The target is an RNase NYN domain-containing protein from an Anaerolineae bacterium.

Target sequence: MWRAWRRCVISSPSDKAQASRRSRSFSIVVDGSNVAYEERTAEGKPRLENLYLAMEALHKQYDRVIVIIDAALHHQIDHPQELEDLLQREVVIQAPAETEADYFILETADQLGADVLSNDTFRQYHTHWPWIEDRRIPYMIVDDRFIIYRPAQAHSRMGHGQAQPAGG

Starting nanobody, numbered sequentially along the chain rather than by an antibody scheme: EVQLVESGGGLVQAGESLRLSCAASGSIDSYFIIGWYRQPPGKQREGVAAIIGESTTFYAESVKGRFAISKANAKNTVYLQMNSLRPEDTAVYYCKVQRVGQAYWGQGTQVTVSS

Folding the sequences together gives this model.
Amino acid sequence: MWRAWRRCVISSPSDKAQASRRSRSFSIVVDGSNVAYEERTAEGKPRLENLYLAMEALHKQYDRVIVIIDAALHHQIDHPQELEDLLQREVVIQAPAETEADYFILETADQLGADVLSNDTFRQYHTHWPWIEDRRIPYMIVDDRFIIYRPAQAHSRMGHGQAQPAGG
Amino acid sequence: EVQLVESGGGLVQAGESLRLSCAASGSIDSYFIIGWYRQPPGKQREGVAAIIGESTTFYAESVKGRFAISKANAKNTVYLQMNSLRPEDTAVYYCKVQRVGQAYWGQGTQVTVSS
């Protein structure tokens, strides 16, 4: 499943066309469980609305937004039927049962040359994937506003000939 | 690599003000999401205020007009001015600074607002 999915996503004709337009199109892999837990319901449940806020904000800045969740999330989220619909429509992707979600997220981002949206620093993976320090994009939620910031240096691995402000 | 220490919390009466400080052990110039969170007793931690880049700010509706976030880069310090405090503002307040690849939390400071 994971290997076939990865080949399908990378090899699609529309993905190739977008990639050649921008060299390595702006792609981001979302740590969906991390985002869902950032703001919880009063009962402490992760929120599906957080995923919608993230996707809406990220589609303004990225050509491709890939949301990956762990297997536990749909049992704990506040709107499990709606999440199941997103899974069936492949708007959200569940990490394979045999694979830890963090590994799957980081491996997917590695294969695609993508950024990763998460407030987890993935410290245990820094030796294996040193790029995490340059491509893990933080966020904050204030009420229903999803706040991200990407300084120009965050895109250095993807910046081919793009004009960027001179760093001090 | 950066340590954050909050201060300025305490016990106050409703309607009074407090100013929280979050002192960083090093430069905060490169941290582009700077925020205050709070965790009320028995409730989940929530974002309260953020400053993005140089001066763009965001506030939760429950504190808008009463709280003001700021930073002094020369002092490596982040502030939260809290005016017209209410009992529902009672919480542990945490500062957080974030940049690509890195995030640091303070240890928290208690604010208790009595009626």
């Amino acid at each position: 499943m994971w290997r076939a999915w990865r080949r399908c996503v990378i090899s699609s004709p529309s993905d190739k066309a977008q990639a050649s337009r921008r060299s390595r199109s702006f792609s981001i892999v979302v740590d969906g469980s991390n985002v869902a837990y950032e703001e919880r319901t009063a009962e402490g449940k992760p929120r599906l609305e957080n995923l919608y806020l993230a996707m809406e904000a990220l589609h303004k800045q990225y050509d491709r937004v890939i949301v990956i969740i762990d297997a536990a999330l749909h049992h704990q989220i506040d709107h499990p039927q709606e999440l199941e619909d997103l899974l069936q429509r492949e708007v959200v992707i569940q990490a394979p049962a045999e694979t830890e979600a963090d590994y799957f997220i980081l491996e997917t981002a590695d294969q695609l040359g993508a950024d990763v949206l998460s407030n987890d620093t993935f410290r245990q993976y820094h030796t294996h994937w040193p790029w995490i320090e340059d491509r893990r994009i933080p966020y904050m939620i204030v009420d229903d506003r999803f706040i991200i910031y990407r300084p120009a240096q965050a895109h250095s691995r993807m910046g081919h000939g793009q004009a960027q402000p001179a760093g001090g | 690599e950066v340590q954050l220490v909050e201060s300025g919390g305490g016990l106050v009466q409703a309607g009074e003000s407090l100013r929280l400080s979050c002192a960083a052990s090093g430069s905060i110039d490169s941290y582009f999401i700077i925020g205050w969170y709070r965790q009320p007793p028995g409730k989940q931690r929530e974002g309260v205020a953020a400053i993005i880049g140089e001066s763009t700010t965001f506030y939760a509706e429950s504190v808008k007009g009463r709280f003001a976030i700021s930073k002094a880069n020369a002092k490596n310090t982040v502030y939260l001015q809290m005016n017209s405090l209410r009992p529902e503002d009672t919480a542990v307040y945490y500062c957080k600074v974030q940049r690509v690849g890195q995030a640091y939390w303070g240890q928290g400071t208690q604010v208790t607002v009595s009626s």

All structures and binding changes described here came from a model's predictions for each variant, not from measurements.

The first substitution was R99H in the nanobody's CDR3, where arginine only grazed the target's R136 and P138. Predicted binding was sharply reduced. H99 and V100 gained backbone hydrogen bonds to the target's R136, while Q102 lost its own. The nanobody's K64 also came near the target's R145, a possible repulsion, but these shifts hardly explain so large a drop.

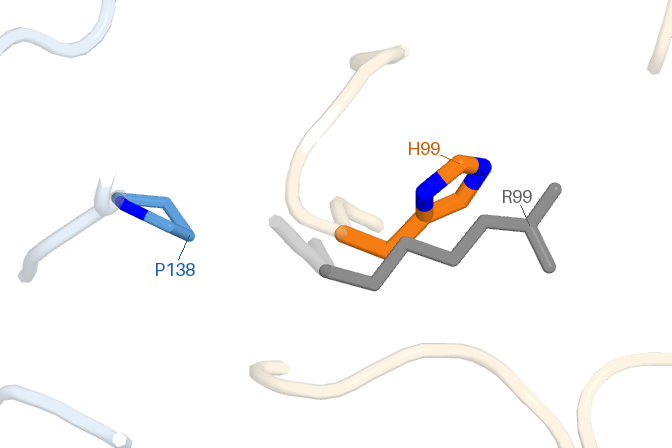
R99H beside the target's P138, with the old side chain in gray, the new one in orange and target residues in blue. Each close-up shows one of several predicted models, with close polar atoms joined by dashes; some don't hold up in repeat predictions, and the text doesn't count them.

The next variant combined R99D with I33L in CDR1, where isoleucine lay against the target's P138, Y139, M140, I148 and Y149. It ranked far lower, and the model could not place it reliably. Leucine's different branching may have fitted this hydrophobic patch poorly, though the aspartate could equally have been responsible.

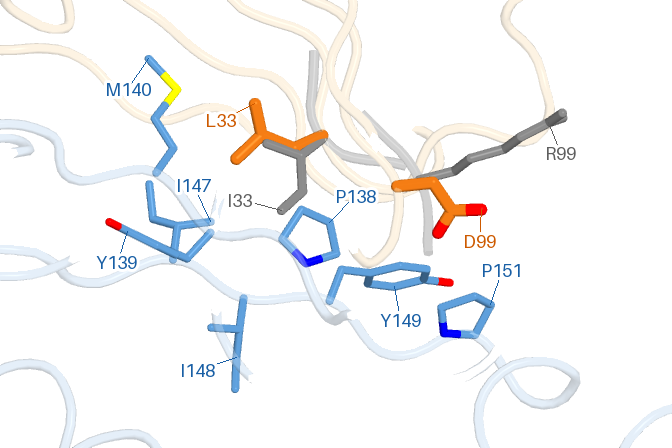
I33L and R99D laid onto the earlier design's pose, with target residues including P138, M140 and Y149.

Y59E and G101E replaced a CDR2 residue whose backbone bonded to the target's R145 and a CDR3 glycine that bonded backbone to backbone with the target's R136. Predicted affinity was much lower. No dependable binding arrangement emerged, so neither glutamate could be singled out.

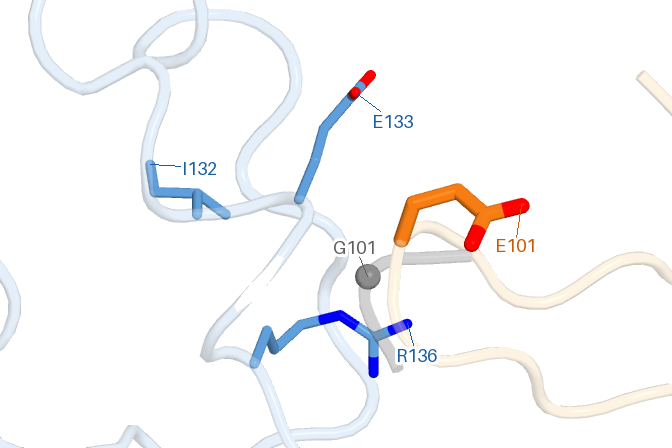
G101E laid onto the earlier design's pose, near the target's I132, E133 and R136.

G101A then changed that glycine alone, adding just a methyl group beside its bond to the target's R136. The predicted effect was strongly negative. The nanobody shifted, alanine only brushed the target's T121, H126 and R136, and both it and Q102 lost their bonds to R136. The loop may have relied on glycine's small size or backbone freedom.

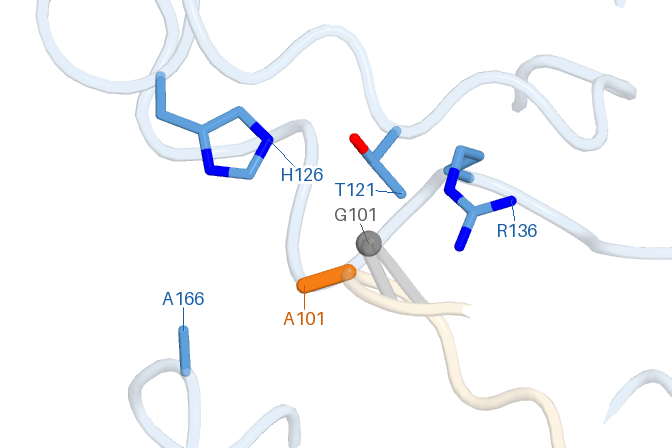
G101A near the target's T121, H126 and R136, with the old binder laid onto the new pose.

In CDR2, I52L altered a side chain resting against the target's I147 and Y149. Predicted binding was improved, and this became the working design. Leucine touched the same residues, so the contacts offered no clear explanation. Moving the branch one carbon outward may have suited that nonpolar surface better.

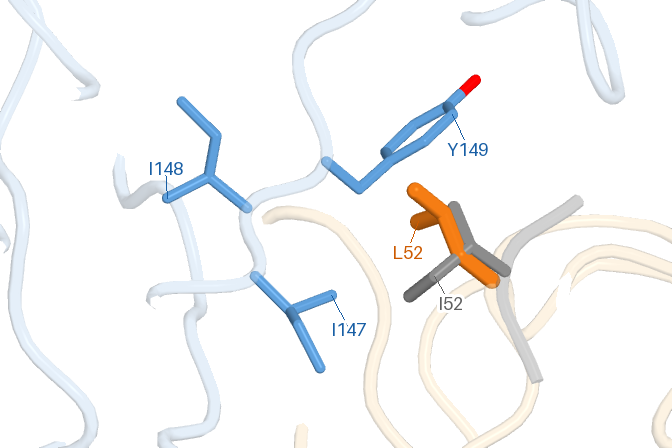
I52L beside the target's I147, I148 and Y149.

R99S and Q102E came together in CDR3, replacing the arginine that skimmed the target's R136 and P138 and the glutamine whose backbone bonded to R136. The variant ranked higher, and both substitutions were kept. S99, V100 and E102 all made backbone hydrogen bonds to the target's R136, while G101 lost its bond. A more negative loop may have suited this arginine-rich region. Still, R99H had gained similar bonds and ranked far lower, and neither substitution here was tested alone.

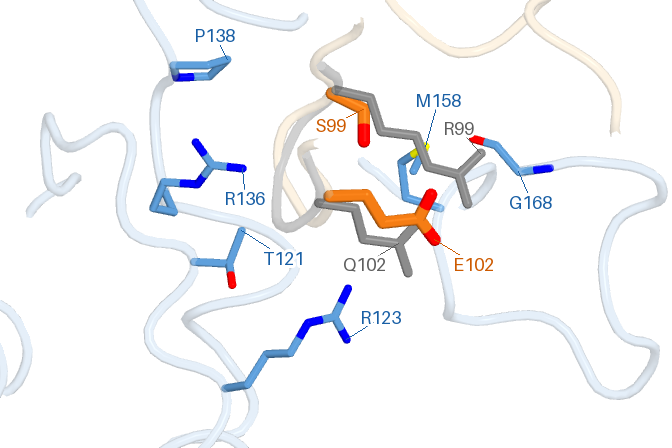
R99S and Q102E with target residues including R123, R136 and P138.

Y31Q changed a CDR1 tyrosine with no persistent target contact, and F58W enlarged a CDR2 ring that lay on the target's I147. The pair was predicted to destabilize the complex severely. The binding geometry became uncertain. Tryptophan might have been too bulky, or the tyrosine might have mattered indirectly.

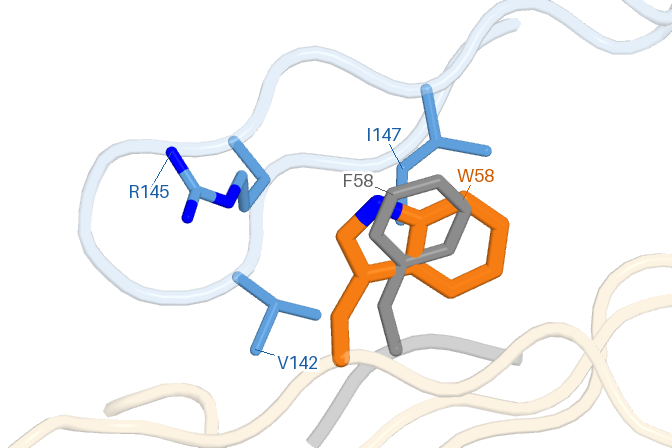
F58W near the target's V142, R145 and I147.

Another variant paired G35A, at a CDR1 glycine just within reach of the target's M140, with S99T, at the serine whose backbone bonded to the target's R136. Predicted affinity fell steeply, and the model found no convincing placement. Each substitution added only a methyl group, suggesting that at least one site had little room.

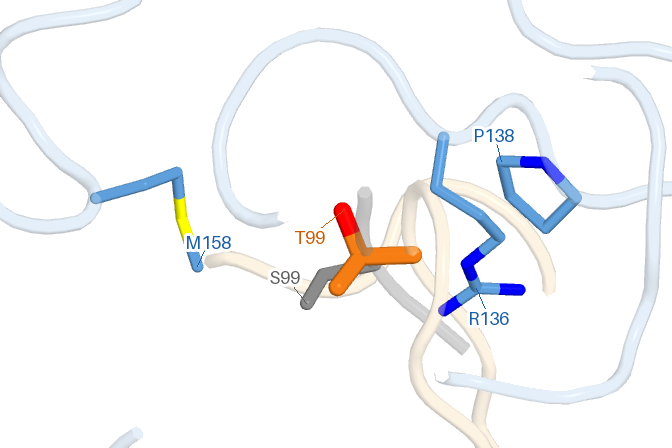
S99T laid onto the earlier design's pose, near the target's R136, P138 and M158.

Y31T was tried by itself, again replacing the tyrosine that had no lasting contact with the target. It ranked far below the working design and could not be positioned with confidence. The contacts did not explain this, but tyrosine may have supported the shape of the nanobody's loops. Its loss could therefore also have accounted for the Y31Q and F58W result.

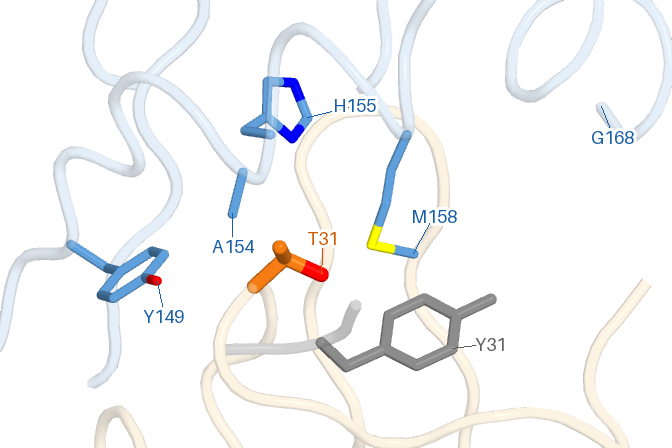
Y31T with target residues including Y149, A154 and H155.

E54D shortened a CDR2 side chain that made no regular target contact. It came with V100W in CDR3, where valine touched the target's D134, R135, R136 and P151 and bonded to R136 through its backbone. Predicted affinity was higher, and both joined the working design.

D54 now met the target's Y149. W100 kept the backbone bond and lay against the target's D134, R135, I137 and P151. Q98 gained a hydrogen bond to the target's N119 and F32 settled against its P138 and P151, although I33 and A50 lost touch with its M140. The broad tryptophan ring plausibly covered more surface, but the benefit could not be divided between the substitutions.

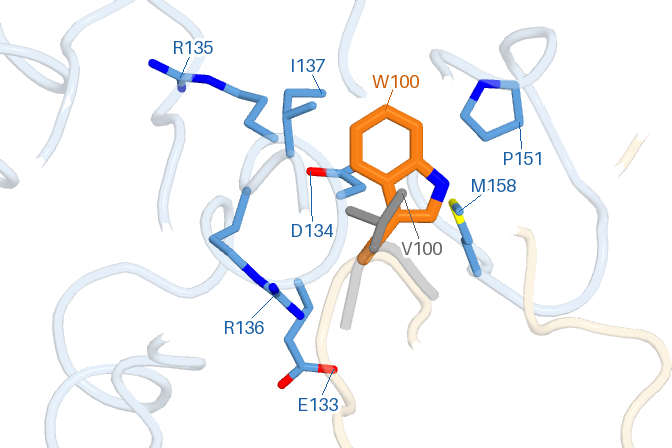
V100W with target residues including D134, R135, I137 and P151.

G35Y and S99V revisited the glycine beside the target's M140 and the serine bonded to its R136. Predicted binding was greatly reduced, with no trustworthy model of the complex. Crowding was again a possible cause, from either the large tyrosine or a valine that, like threonine, branches close to the backbone.

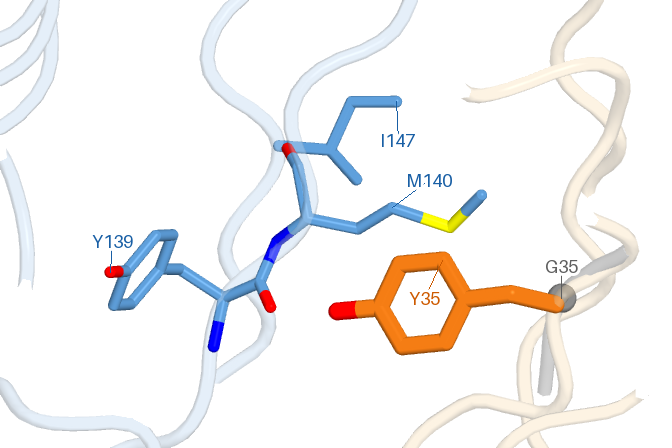
G35Y laid onto the earlier design's pose, near the target's Y139, M140 and I147.

W100G removed the ring that lay against the target's D134, R135, I137 and P151. The variant ranked much lower. Glycine held no stable contact, even the backbone bond to the target's R136, and the nanobody moved. Q98 lost its bond to the target's N119, and framework residue Q44 left the target's G44. Lost packing and a floppier loop probably both contributed.

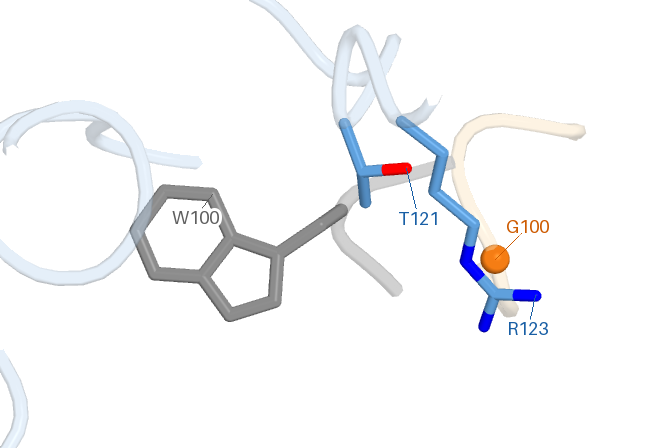
W100G near the target's T121 and R123, with the old binder laid onto the new pose.

G53L added bulk in CDR2, where glycine made only glancing contact with the target's Y149. Predicted binding was essentially unchanged, and the substitution was not kept. Leucine rested against that tyrosine, while I33 traded the target's I148 for M140. There appeared to be room here, but filling it brought no net benefit.

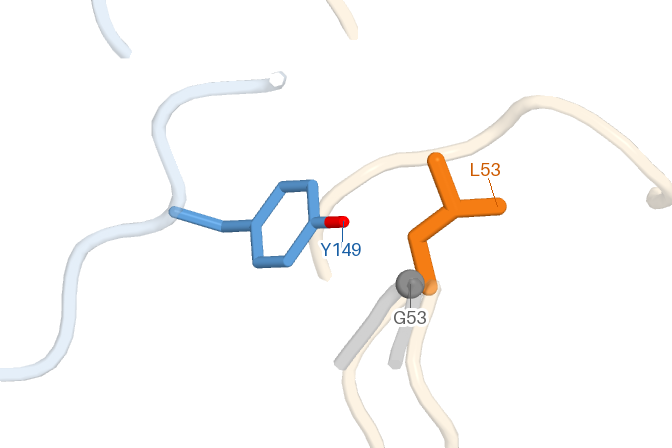
G53L beside the target's Y149.

Y59R changed the residue whose backbone bonded to the target's R145, and G101Q replaced a glycine that by now only brushed the target's T121, R123, H126, E133 and R136. The predicted effect was neutral, so the working design stood. R59 kept the backbone bond, which needs no particular side chain. Q101 lay against the target's E133 and bonded to its backbone, perhaps offsetting the lost bonds from Q98 and E102 to the target's N119 and R136. Glycine was thus not indispensable in this setting.

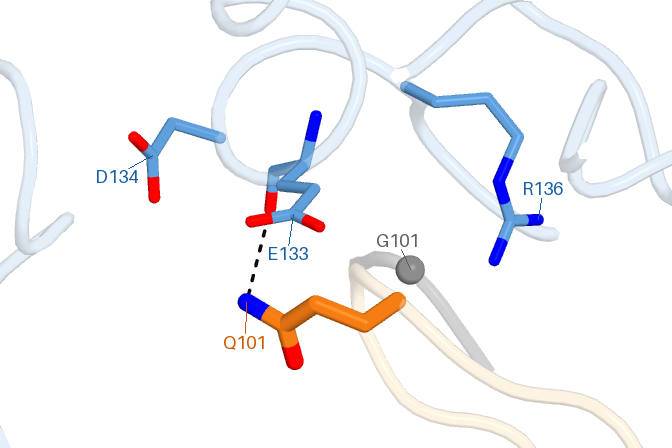
G101Q near the target's E133, D134 and R136.

Y59I and G101E altered the same positions, next to the target's R145 and R136 respectively. Predicted affinity was lower. I59 preserved the backbone bond, but E101 met the target's E133 without glutamine's hydrogen bond. Q98 also lost the target's N119, and W100 its R135. Bringing two acidic residues together may have been unfavorable, though isoleucine's share was unknown.

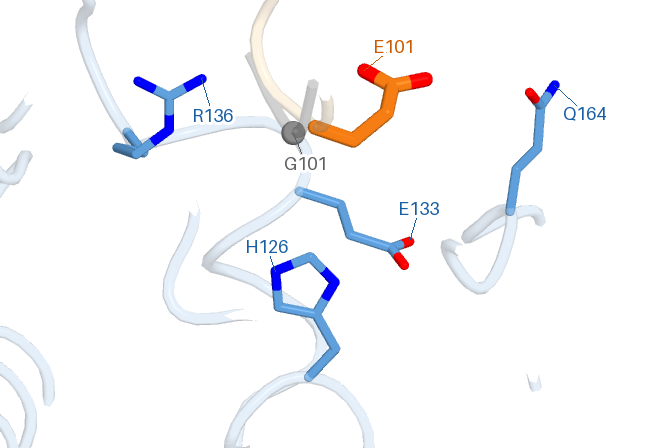
G101E with target residues including H126, E133 and R136.

G35P and G101T replaced the glycines lying lightly against the target's M140 and near its E133 and R136. The variant was predicted to destabilize the complex greatly. P35 pressed against the target's M140 and T101 against its E133, but E102 lost its bond to R136, and framework residue E61 approached the target's like-charged D143. Either substitution could have strained the backbone enough to outweigh the added contact.

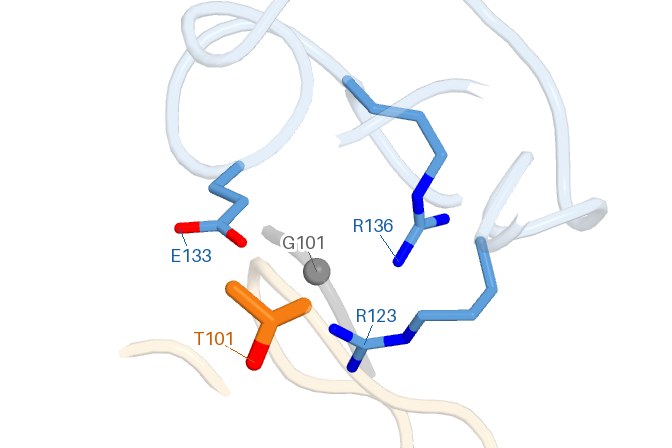
G101T near the target's R123, E133 and R136.

F32L and W100P replaced two aromatics: a CDR1 phenylalanine touching the target's P138, Y149 and P151, and the tryptophan against its D134, R135, I137 and P151. The variant ranked about level with the working design and was not adopted. Leucine kept phenylalanine's partners. Proline retained only the contact with the target's D134 and the backbone bond to R136. Unlike glycine, it may have held the loop in shape, suggesting that this mattered alongside bulk at position 100.

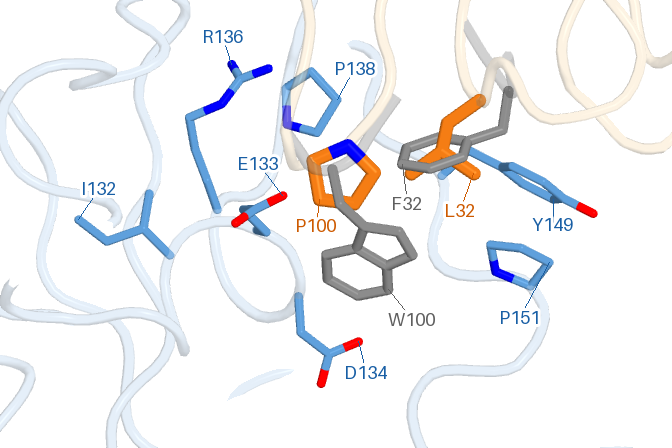
W100P and F32L with target residues including D134, R136, P138 and Y149.

The best design carried I52L, E54D, R99S, V100W and Q102E. It ranked far higher than the starting nanobody, and its interface was predicted with confidence.

Final sequence: EVQLVESGGGLVQAGESLRLSCAASGSIDSYFIIGWYRQPPGKQREGVAAILGDSTTFYAESVKGRFAISKANAKNTVYLQMNSLRPEDTAVYYCKVQSWGEAYWGQGTQVTVSS

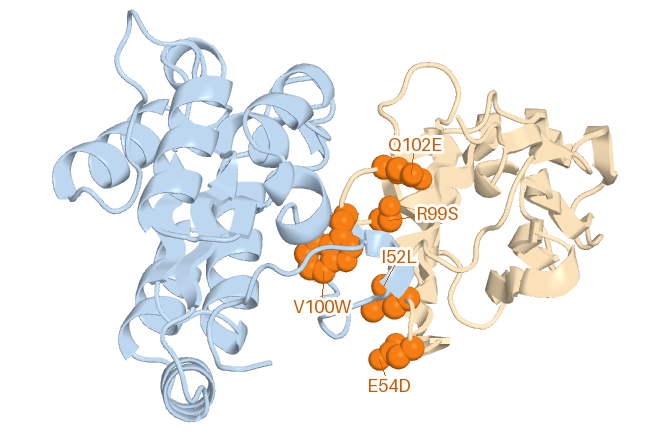
The final complex, with the target in pale blue, the binder in pale orange and side chains that differ from the start as orange spheres.

For this target, the predictions favor a binder that covers the surface around P138, M140, I147, Y149 and P151 with hydrophobic side chains. In the nanobody these were F32, I33, Y37, L52 and F58, with leucine preferred over isoleucine at 52 and apparently tolerated at 32. Backbone hydrogen bonds from binder positions 47, 59 and 61 held the target's E39, R145 and D143.

They also favor a CDR3 whose backbone can engage the target's R136 through positions 99, 100 and 102, with Q98 bonding to the target's N119 and Y139. Serine at 99 paired well with glutamate at 102. Position 100 did best with tryptophan, introduced alongside D54, or with proline alongside L32. Glycine was the safest choice at 101, with glutamine tolerated alongside R59.

The predictions argue against histidine at binder position 99, glycine at 100, alanine at 101 and replacing Y31, even though that tyrosine made no steady contact. Enlarging G35, branching at 99 and placing an acidic residue at 101 near the target's E133 also looked unfavorable, although each was tested only together with another substitution.